Mutating a nanobody against the TRM112-like protein

The target is the multifunctional methyltransferase subunit TRM112-like protein: MKLLTHNMLTSKCMKGVTVGYPLKINAFDVKVSEVDFNPEFVSRIIPKLDWNVLYNAAESIGQVEDMPKSIVDDYENNTDFLKKVHRVLLEVEVINGELVCPETGRKFPISNGIPNMLLNEDEV

The starting nanobody, numbered sequentially like the target, is: QLQLVESGGGLVQAGGSMRLSCAASRNIAGFLVGWHRQAPGKQRELVAKILLNATDYADSVKGRFTISRDNTKNTVYLQMNSLKVEDTAVYYCAAFDLETGLDYWGQGTQVTVSS

Backbone model:
Amino acid sequence: MKLLTHNMLTSKCMKGVTVGYPLKINAFDVKVSEVDFNPEFVSRIIPKLDWNVLYNAAESIGQVEDMPKSIVDDYENNTDFLKKVHRVLLEVEVINGELVCPETGRKFPISNGIPNMLLNEDEV
Amino acid sequence: QLQLVESGGGLVQAGGSMRLSCAASRNIAGFLVGWHRQAPGKQRELVAKILLNATDYADSVKGRFTISRDNTKNTVYLQMNSLKVEDTAVYYCAAFDLETGLDYWGQGTQVTVSS
């Protein structure tokens, strides 16, 4: 699971859940792999992110490094900043772990980099 | 390039049901797909979204509307039950590609709920 995907996932569809974002990450296996840098993609994605959620997620799995706590001004022209975002967003991957609903503690497994968000009929 | 085509809109009585379809021109299984609506004189609002079978709904439709997907048909659905006059709007399908960062929008389908 890439942290971009984590930023977009919620458990609010669960019965009785009002606070289902962000999901907590329990990472069992984290891999960092090279991905070709695309600054246009990173620039498009940044406005769609909850930055605090991304920062806290990266920190919780030991991958925040020197990432700024806030989006820098004029980030489209800041290659060093875009590379930091690129690494955290796309190169860091949780291969095995769990996503946890912040309200109920319901666990969703991550296996081979793929979160399983399927719910039982009685959970919806 | 991705094309989205909404269908299934029309006229329905209050308390009735209707199913909207969003047919994609190619595979959208990894996309964040949403239904939005715009009522006359109002701003466009998110109604429902789906990513990797995780779903979310606007408070005004939770319990009445269900978003689902059939990846074999590249289609996302919105099942609308217990329709109200307030649900009258143009409904748009939108897909966000997490790999490219690009958004795609359909042309919209009109839903009219009569009392």

Every structure and every effect on binding described here comes from computation, not from experiment.

Round 1 makes L52R/E99M, and by the model the variant is less likely to bind than the starting design. In CDR2, Leu52 rests against target Pro115, whereas Arg52 only grazes target Leu9 and Met117. In CDR3, Glu99 and Met99 alike hardly reach target Phe41. Trading a nonpolar contact for a poorly engaged charge is a plausible cost, though the two mutations are not separated. The starting design remains the parent.

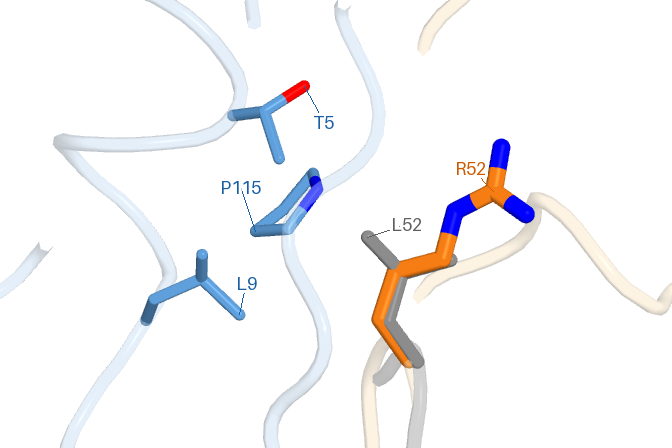
L52R near target Thr5, Leu9 and Pro115, with the old side chain gray, the new one orange and target residues blue. Each close-up shows one of several predicted models, with close polar atoms joined by dashes; the discussion ignores those that don't recur across predictions.

Round 2 tries L102F, which leaves the modelled likelihood of binding about the same. Both leucine and phenylalanine at this CDR3 position lie against Arg44 on a target helix. The larger ring finds no additional partner, and the parent keeps Leu102.

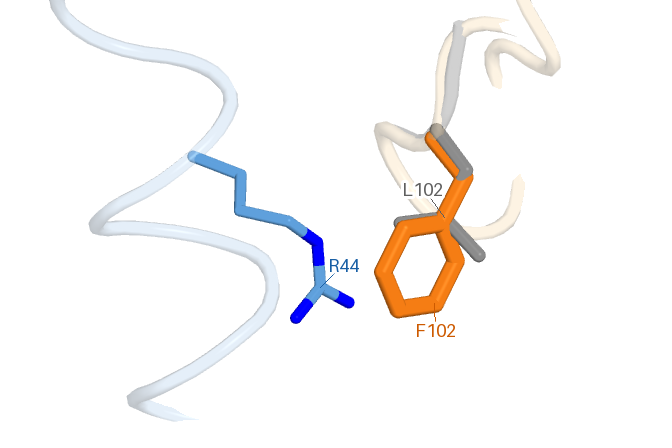
L102F beside target Arg44.

In round 3, A54M/T100D makes the nanobody more likely to bind, by the model. Ala54 in CDR2 packs only against target Met117, while Met54 also reaches target Leu9, Thr10, Ser11, Cys13 and Leu119. In CDR3, Asp100 keeps the backbone hydrogen bond that Thr100 makes to target Arg44. Binder Leu52 gains contact with target Met117, and binder Asn53 loses its packing against target Leu118. A long, flexible, nonpolar side chain filling space between two target loops seems the likeliest explanation, but Asp100 may contribute. Both mutations carry forward.

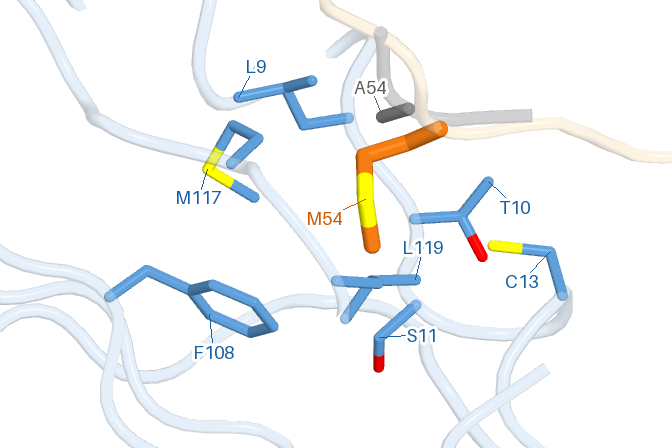
A54M among target Leu9, Thr10, Ser11, Cys13, Phe108, Met117 and Leu119.

Round 4 introduces N53T, and the model rates binding as less likely. Asn53 in CDR2 only brushes target Cys13, Met117 and Leu118, while Thr53 forms a hydrogen bond to the backbone of Met117. Next door, binder Met54 exchanges target Cys13 for Phe108. That shift may offset the new bond, but the contacts do not clearly explain the decline. The parent stands.

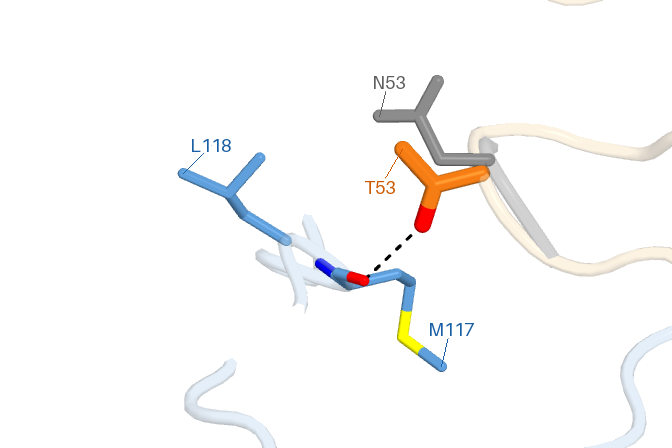
N53T beside target Met117 and Leu118.

With M54V/D56S in round 5, predicted binding becomes far less likely. Val54 retains target Leu9, Thr10 and Met117 but gives up Ser11, Cys13 and Leu119. Asp56, also in CDR2, packs against target Thr10 and forms a salt bridge with target Lys12; Ser56 loses the bridge and scarcely meets Thr10. Also gone are the contacts of binder Leu52 and Leu98 with target Met117 and Thr5, respectively, and the backbone hydrogen bond from binder Gly101 to target Arg44. Lost reach and lost charge could both matter. Neither mutation is kept.

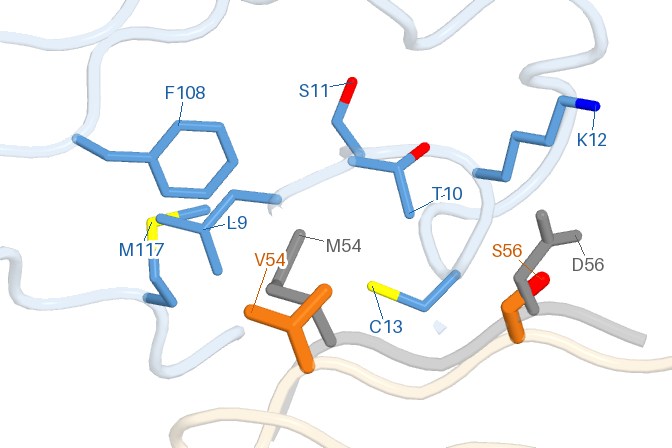
M54V/D56S with target residues including Leu9, Thr10, Lys12, Cys13 and Met117.

Round 6 combines N53T/G101A, giving a variant far less likely to bind in the model. Thr53 again bonds to the backbone of target Met117, while binder Leu52 loses its packing there. Ala101 in CDR3 keeps glycine's backbone hydrogen bond to target Arg44 and adds contact with target Phe41, Arg44 and Ile45. The drop exceeds that of N53T alone, suggesting that the extra methyl group is a burden in this setting despite its added contacts. The parent is unchanged.

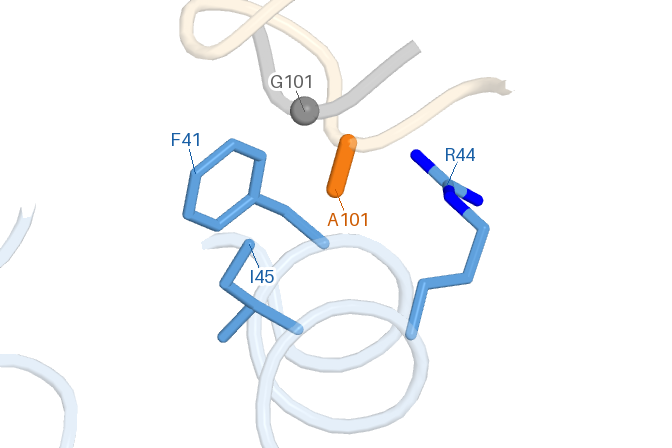
G101A against target Phe41, Arg44 and Ile45.

Round 7 makes T55L, and the model finds binding more likely. The CDR2 residue itself does little at the interface: Thr55 skims target Thr10, Lys12 and Cys13, and Leu55 skims only Cys13. Binder Asn53, however, now packs against target Met117 and hydrogen bonds to its backbone and to target Asn116. Meanwhile binder Leu51 loses target Met8, and binder Leu52 loses target Leu9 and Met117. The benefit is probably indirect, through a change in how the loop sits. Leu55 joins the parent.

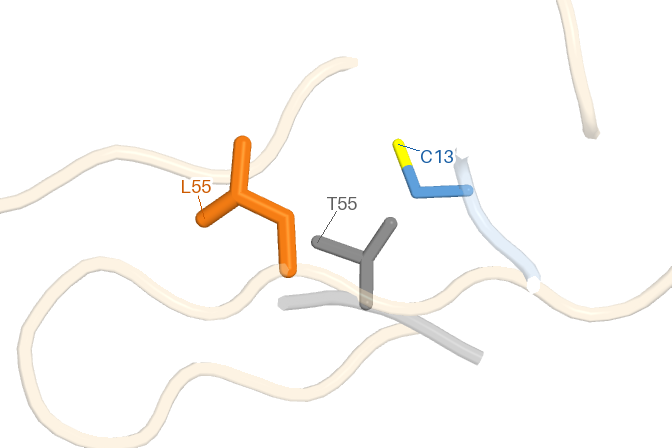
T55L near target Cys13.

Round 8 tests K49H, which the model judges far less likely to bind. Lys49, at the start of CDR2, lightly touches target Met8 and Thr10, and the shorter histidine has no consistent target contact. Binder Leu55 settles against target Cys13, but binder Asn53 loses its hydrogen bond to target Asn116. These changes look small for so large an effect, so lysine may help by supporting the loop or through its charge. Lys49 stays.

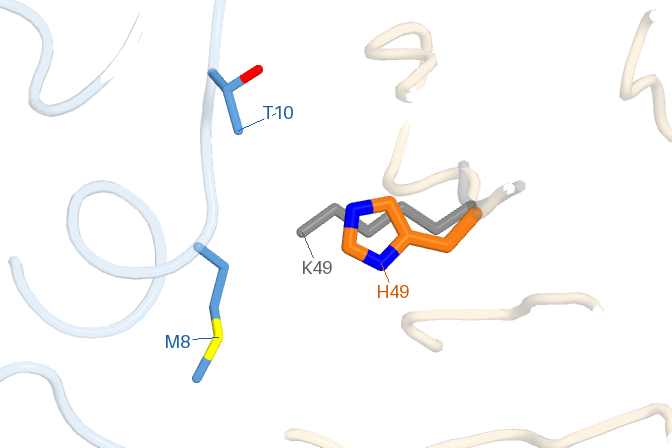
K49H near target Met8 and Thr10.

For L51P/D103F in round 9, the computed likelihood of binding falls sharply. In the parent, Leu51 of CDR2 lies against target Leu9, and Asp103 of CDR3 forms a salt bridge with target Lys48. The variant cannot be placed reliably on the target, so its contacts are unknown. Proline could distort CDR2, and phenylalanine cannot supply the negative charge for the bridge. Both are discarded.

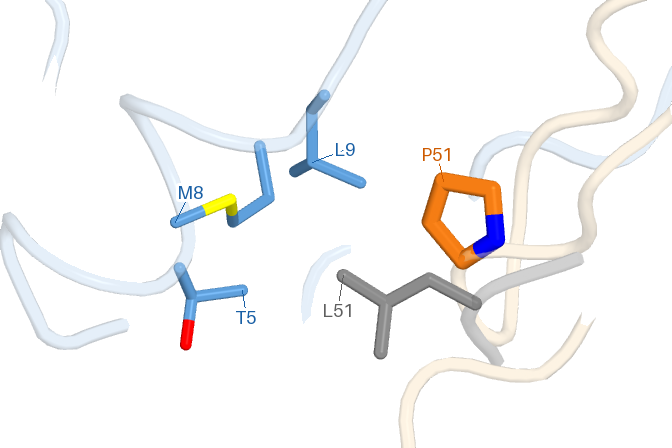
L51P overlaid on the parent's pose, near target Thr5, Met8 and Leu9.

Round 10 brings M54I, and binding is far less likely by the model. Met54 in this parent contacts target Leu9, Thr10 and Met117, and Ile54 loses Thr10. Binder Asn53 also loses its hydrogen bonds to target Asn116 and the Met117 backbone, along with its packing against Met117. Being nonpolar is apparently not enough here: methionine's unbranched length may let both it and its neighbour fit. The parent keeps Met54.

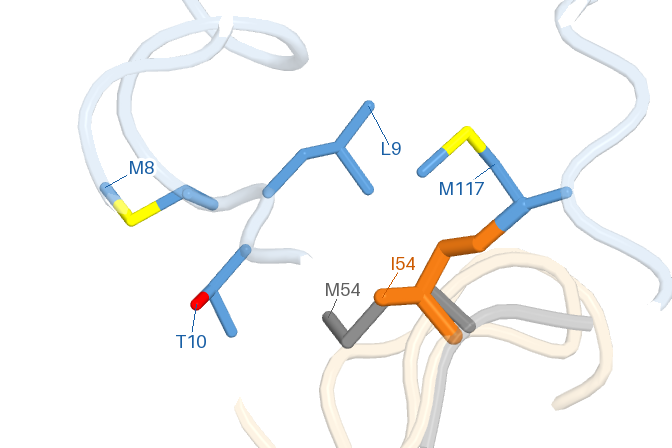
M54I among target Met8, Leu9, Thr10 and Met117.

Round 11 pairs D56H/F96W, which the model makes much less likely to bind. His56 keeps aspartate's contact with target Thr10 and adds Lys12. In CDR3, Trp96 keeps phenylalanine's contacts with target Ile45 and Lys48 and adds Met8. The contacts alone do not account for the loss. Removing a negative charge near a lysine, or crowding the interface with a larger ring, might be responsible. The parent stands.

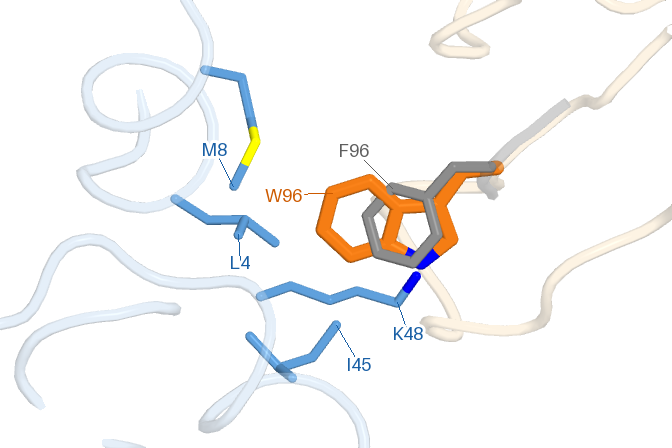
F96W among target Leu4, Met8, Ile45 and Lys48.

Round 12 applies N53T to the current parent, and the result is more likely to bind, by the model. Asn53 hydrogen bonds to target Asn116 and the backbones of Met117 and Leu118. Thr53 keeps only the Met117 bond but still packs against Met117 and Leu118, and binder Leu51 regains target Met8. This parent differs from that of round 4 only by T55L, so the predicted value of threonine depends on position 55. Perhaps Leu55 seats the loop where a compact side chain fits better, even with fewer hydrogen bonds. Thr53 carries forward.

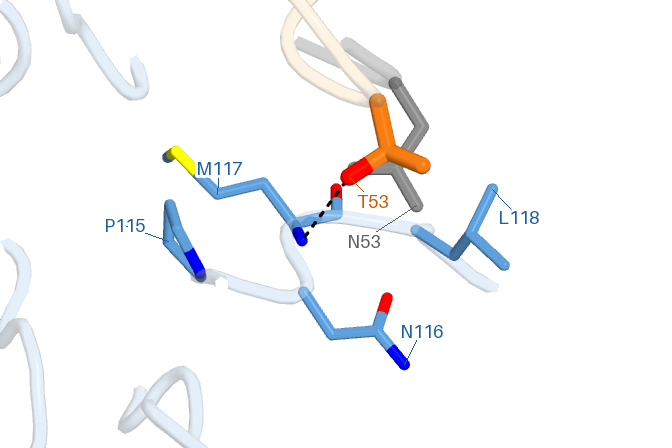
N53T alongside target Pro115, Asn116, Met117 and Leu118.

In round 13, T53F leaves predicted binding far less likely. Phe53 still lies against target Met117 and Leu118, but the hydrogen bond to the Met117 backbone disappears, as does the contact of binder Leu51 with target Met8. This stretch of target backbone seems to suit a small polar partner better than a bulky ring. Thr53 stays.

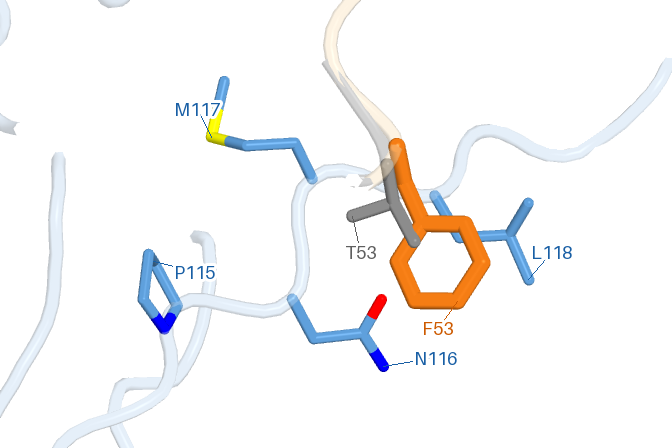
T53F alongside target Pro115, Asn116, Met117 and Leu118.

Round 14 makes G101H, and the modelled chance of binding drops steeply. Gly101 sits just within reach of target Phe41, Arg44, Ile45 and Lys48. With histidine, the model finds no dependable arrangement of the complex. A ring may simply not fit so close to the helix, and the mutation is dropped.

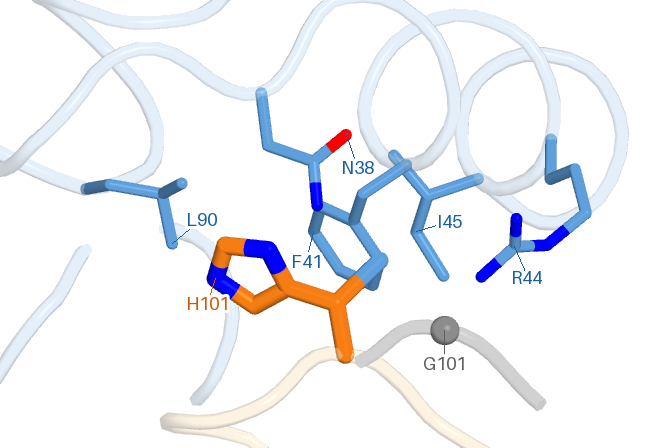
G101H near target Asn38, Phe41, Arg44, Ile45 and Leu90.

Round 15 tries G101A, which the model finds about as likely to bind as the parent. Ala101 turns glycine's glancing contacts with target Phe41, Arg44 and Ile45 into closer packing, with no net benefit. The methyl group appears tolerated here, unlike in round 6, where the binder lacks Leu55. The parent retains Gly101.

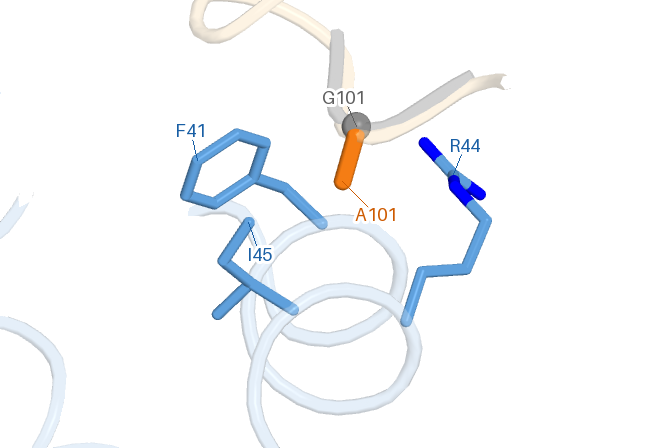
G101A beside target Phe41, Arg44 and Ile45.

With L51R/L98E in round 16, the nanobody is far less likely to bind according to the model. The parent's Leu51 covers target Met8 and Leu9, and its Leu98 in CDR3 meets target Leu4. The variant has no trustworthy placement from which to read contacts. Both mutations put charges against nonpolar surface, where shedding water would be costly, though their separate shares are unknown. Neither is kept.

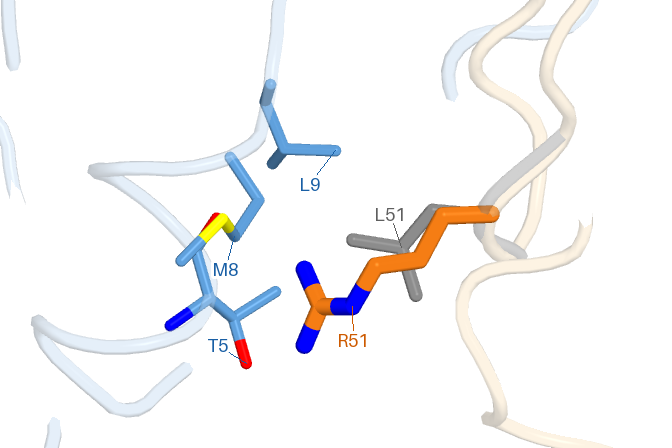
L51R overlaid on the parent's pose, near target Thr5, Met8 and Leu9.

Round 17 introduces E99Y, and the model considers binding less likely. Glu99 grazes target Phe41, while Tyr99 grazes target Lys2, Thr5 and Phe41 without packing firmly. Such faint contacts do not explain the result, although losing the negative charge could matter both here and in round 1. Glu99 stays.

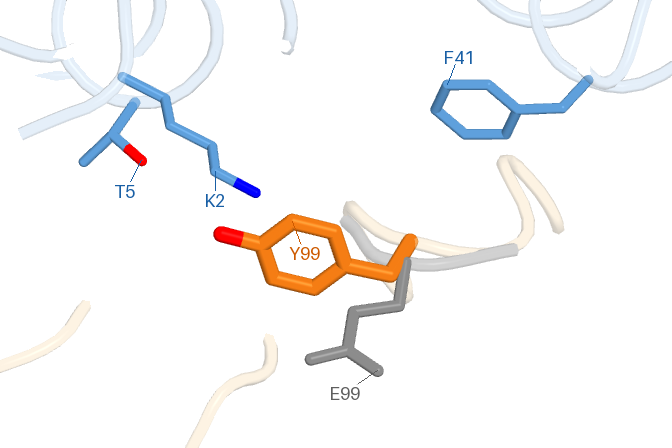
E99Y near target Lys2, Thr5 and Phe41.

The best design is the parent from round 12, carrying N53T/A54M/T55L/T100D. By the model it is far more likely to bind than the starting nanobody, and its interface is predicted with confidence. Its sequence is: QLQLVESGGGLVQAGGSMRLSCAASRNIAGFLVGWHRQAPGKQRELVAKILLTMLDYADSVKGRFTISRDNTKNTVYLQMNSLKVEDTAVYYCAAFDLEDGLDYWGQGTQVTVSS

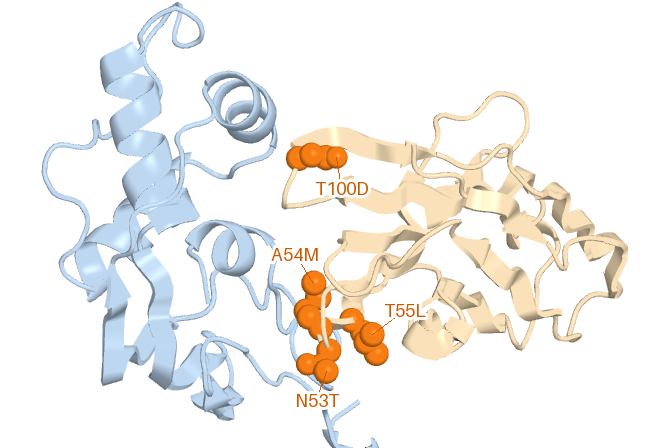
The whole final complex, with the target pale blue, the binder pale orange and side chains that differ from the start shown as orange spheres.

Against this target, the predictions favor a CDR2 that joins the region around target Met8 to Thr10 with the loop from Pro115 to Leu118. That means leucines at binder positions 51 and 52 and a long, unbranched methionine at 54. Position 53 suits a small polar residue that bonds to the target Met117 backbone, with threonine preferred only alongside Leu55. Nearby in the best design, binder Asp56 meets target Thr10, while binder Tyr57, Asp59 and Lys62, none of them varied, engage target Lys12 and Cys13.

On the target's helices, the predictions favor keeping binder Phe96 against target Ile45 and Lys48, binder Leu98 against target Leu4, and binder Asp103 paired with target Lys48. Target Arg44 takes a backbone hydrogen bond from binder position 100 and accepts leucine or phenylalanine at 102, while 101 is best kept very small.

The predictions disfavor branched side chains at binder position 54, rings at 53 or 101, and the tested replacements of Lys49 and Glu99. With less certainty, since these mutations come in pairs, they also disfavor charges in place of leucines 51, 52 and 98, proline at 51, tryptophan at 96, and the loss of Asp56 or Asp103.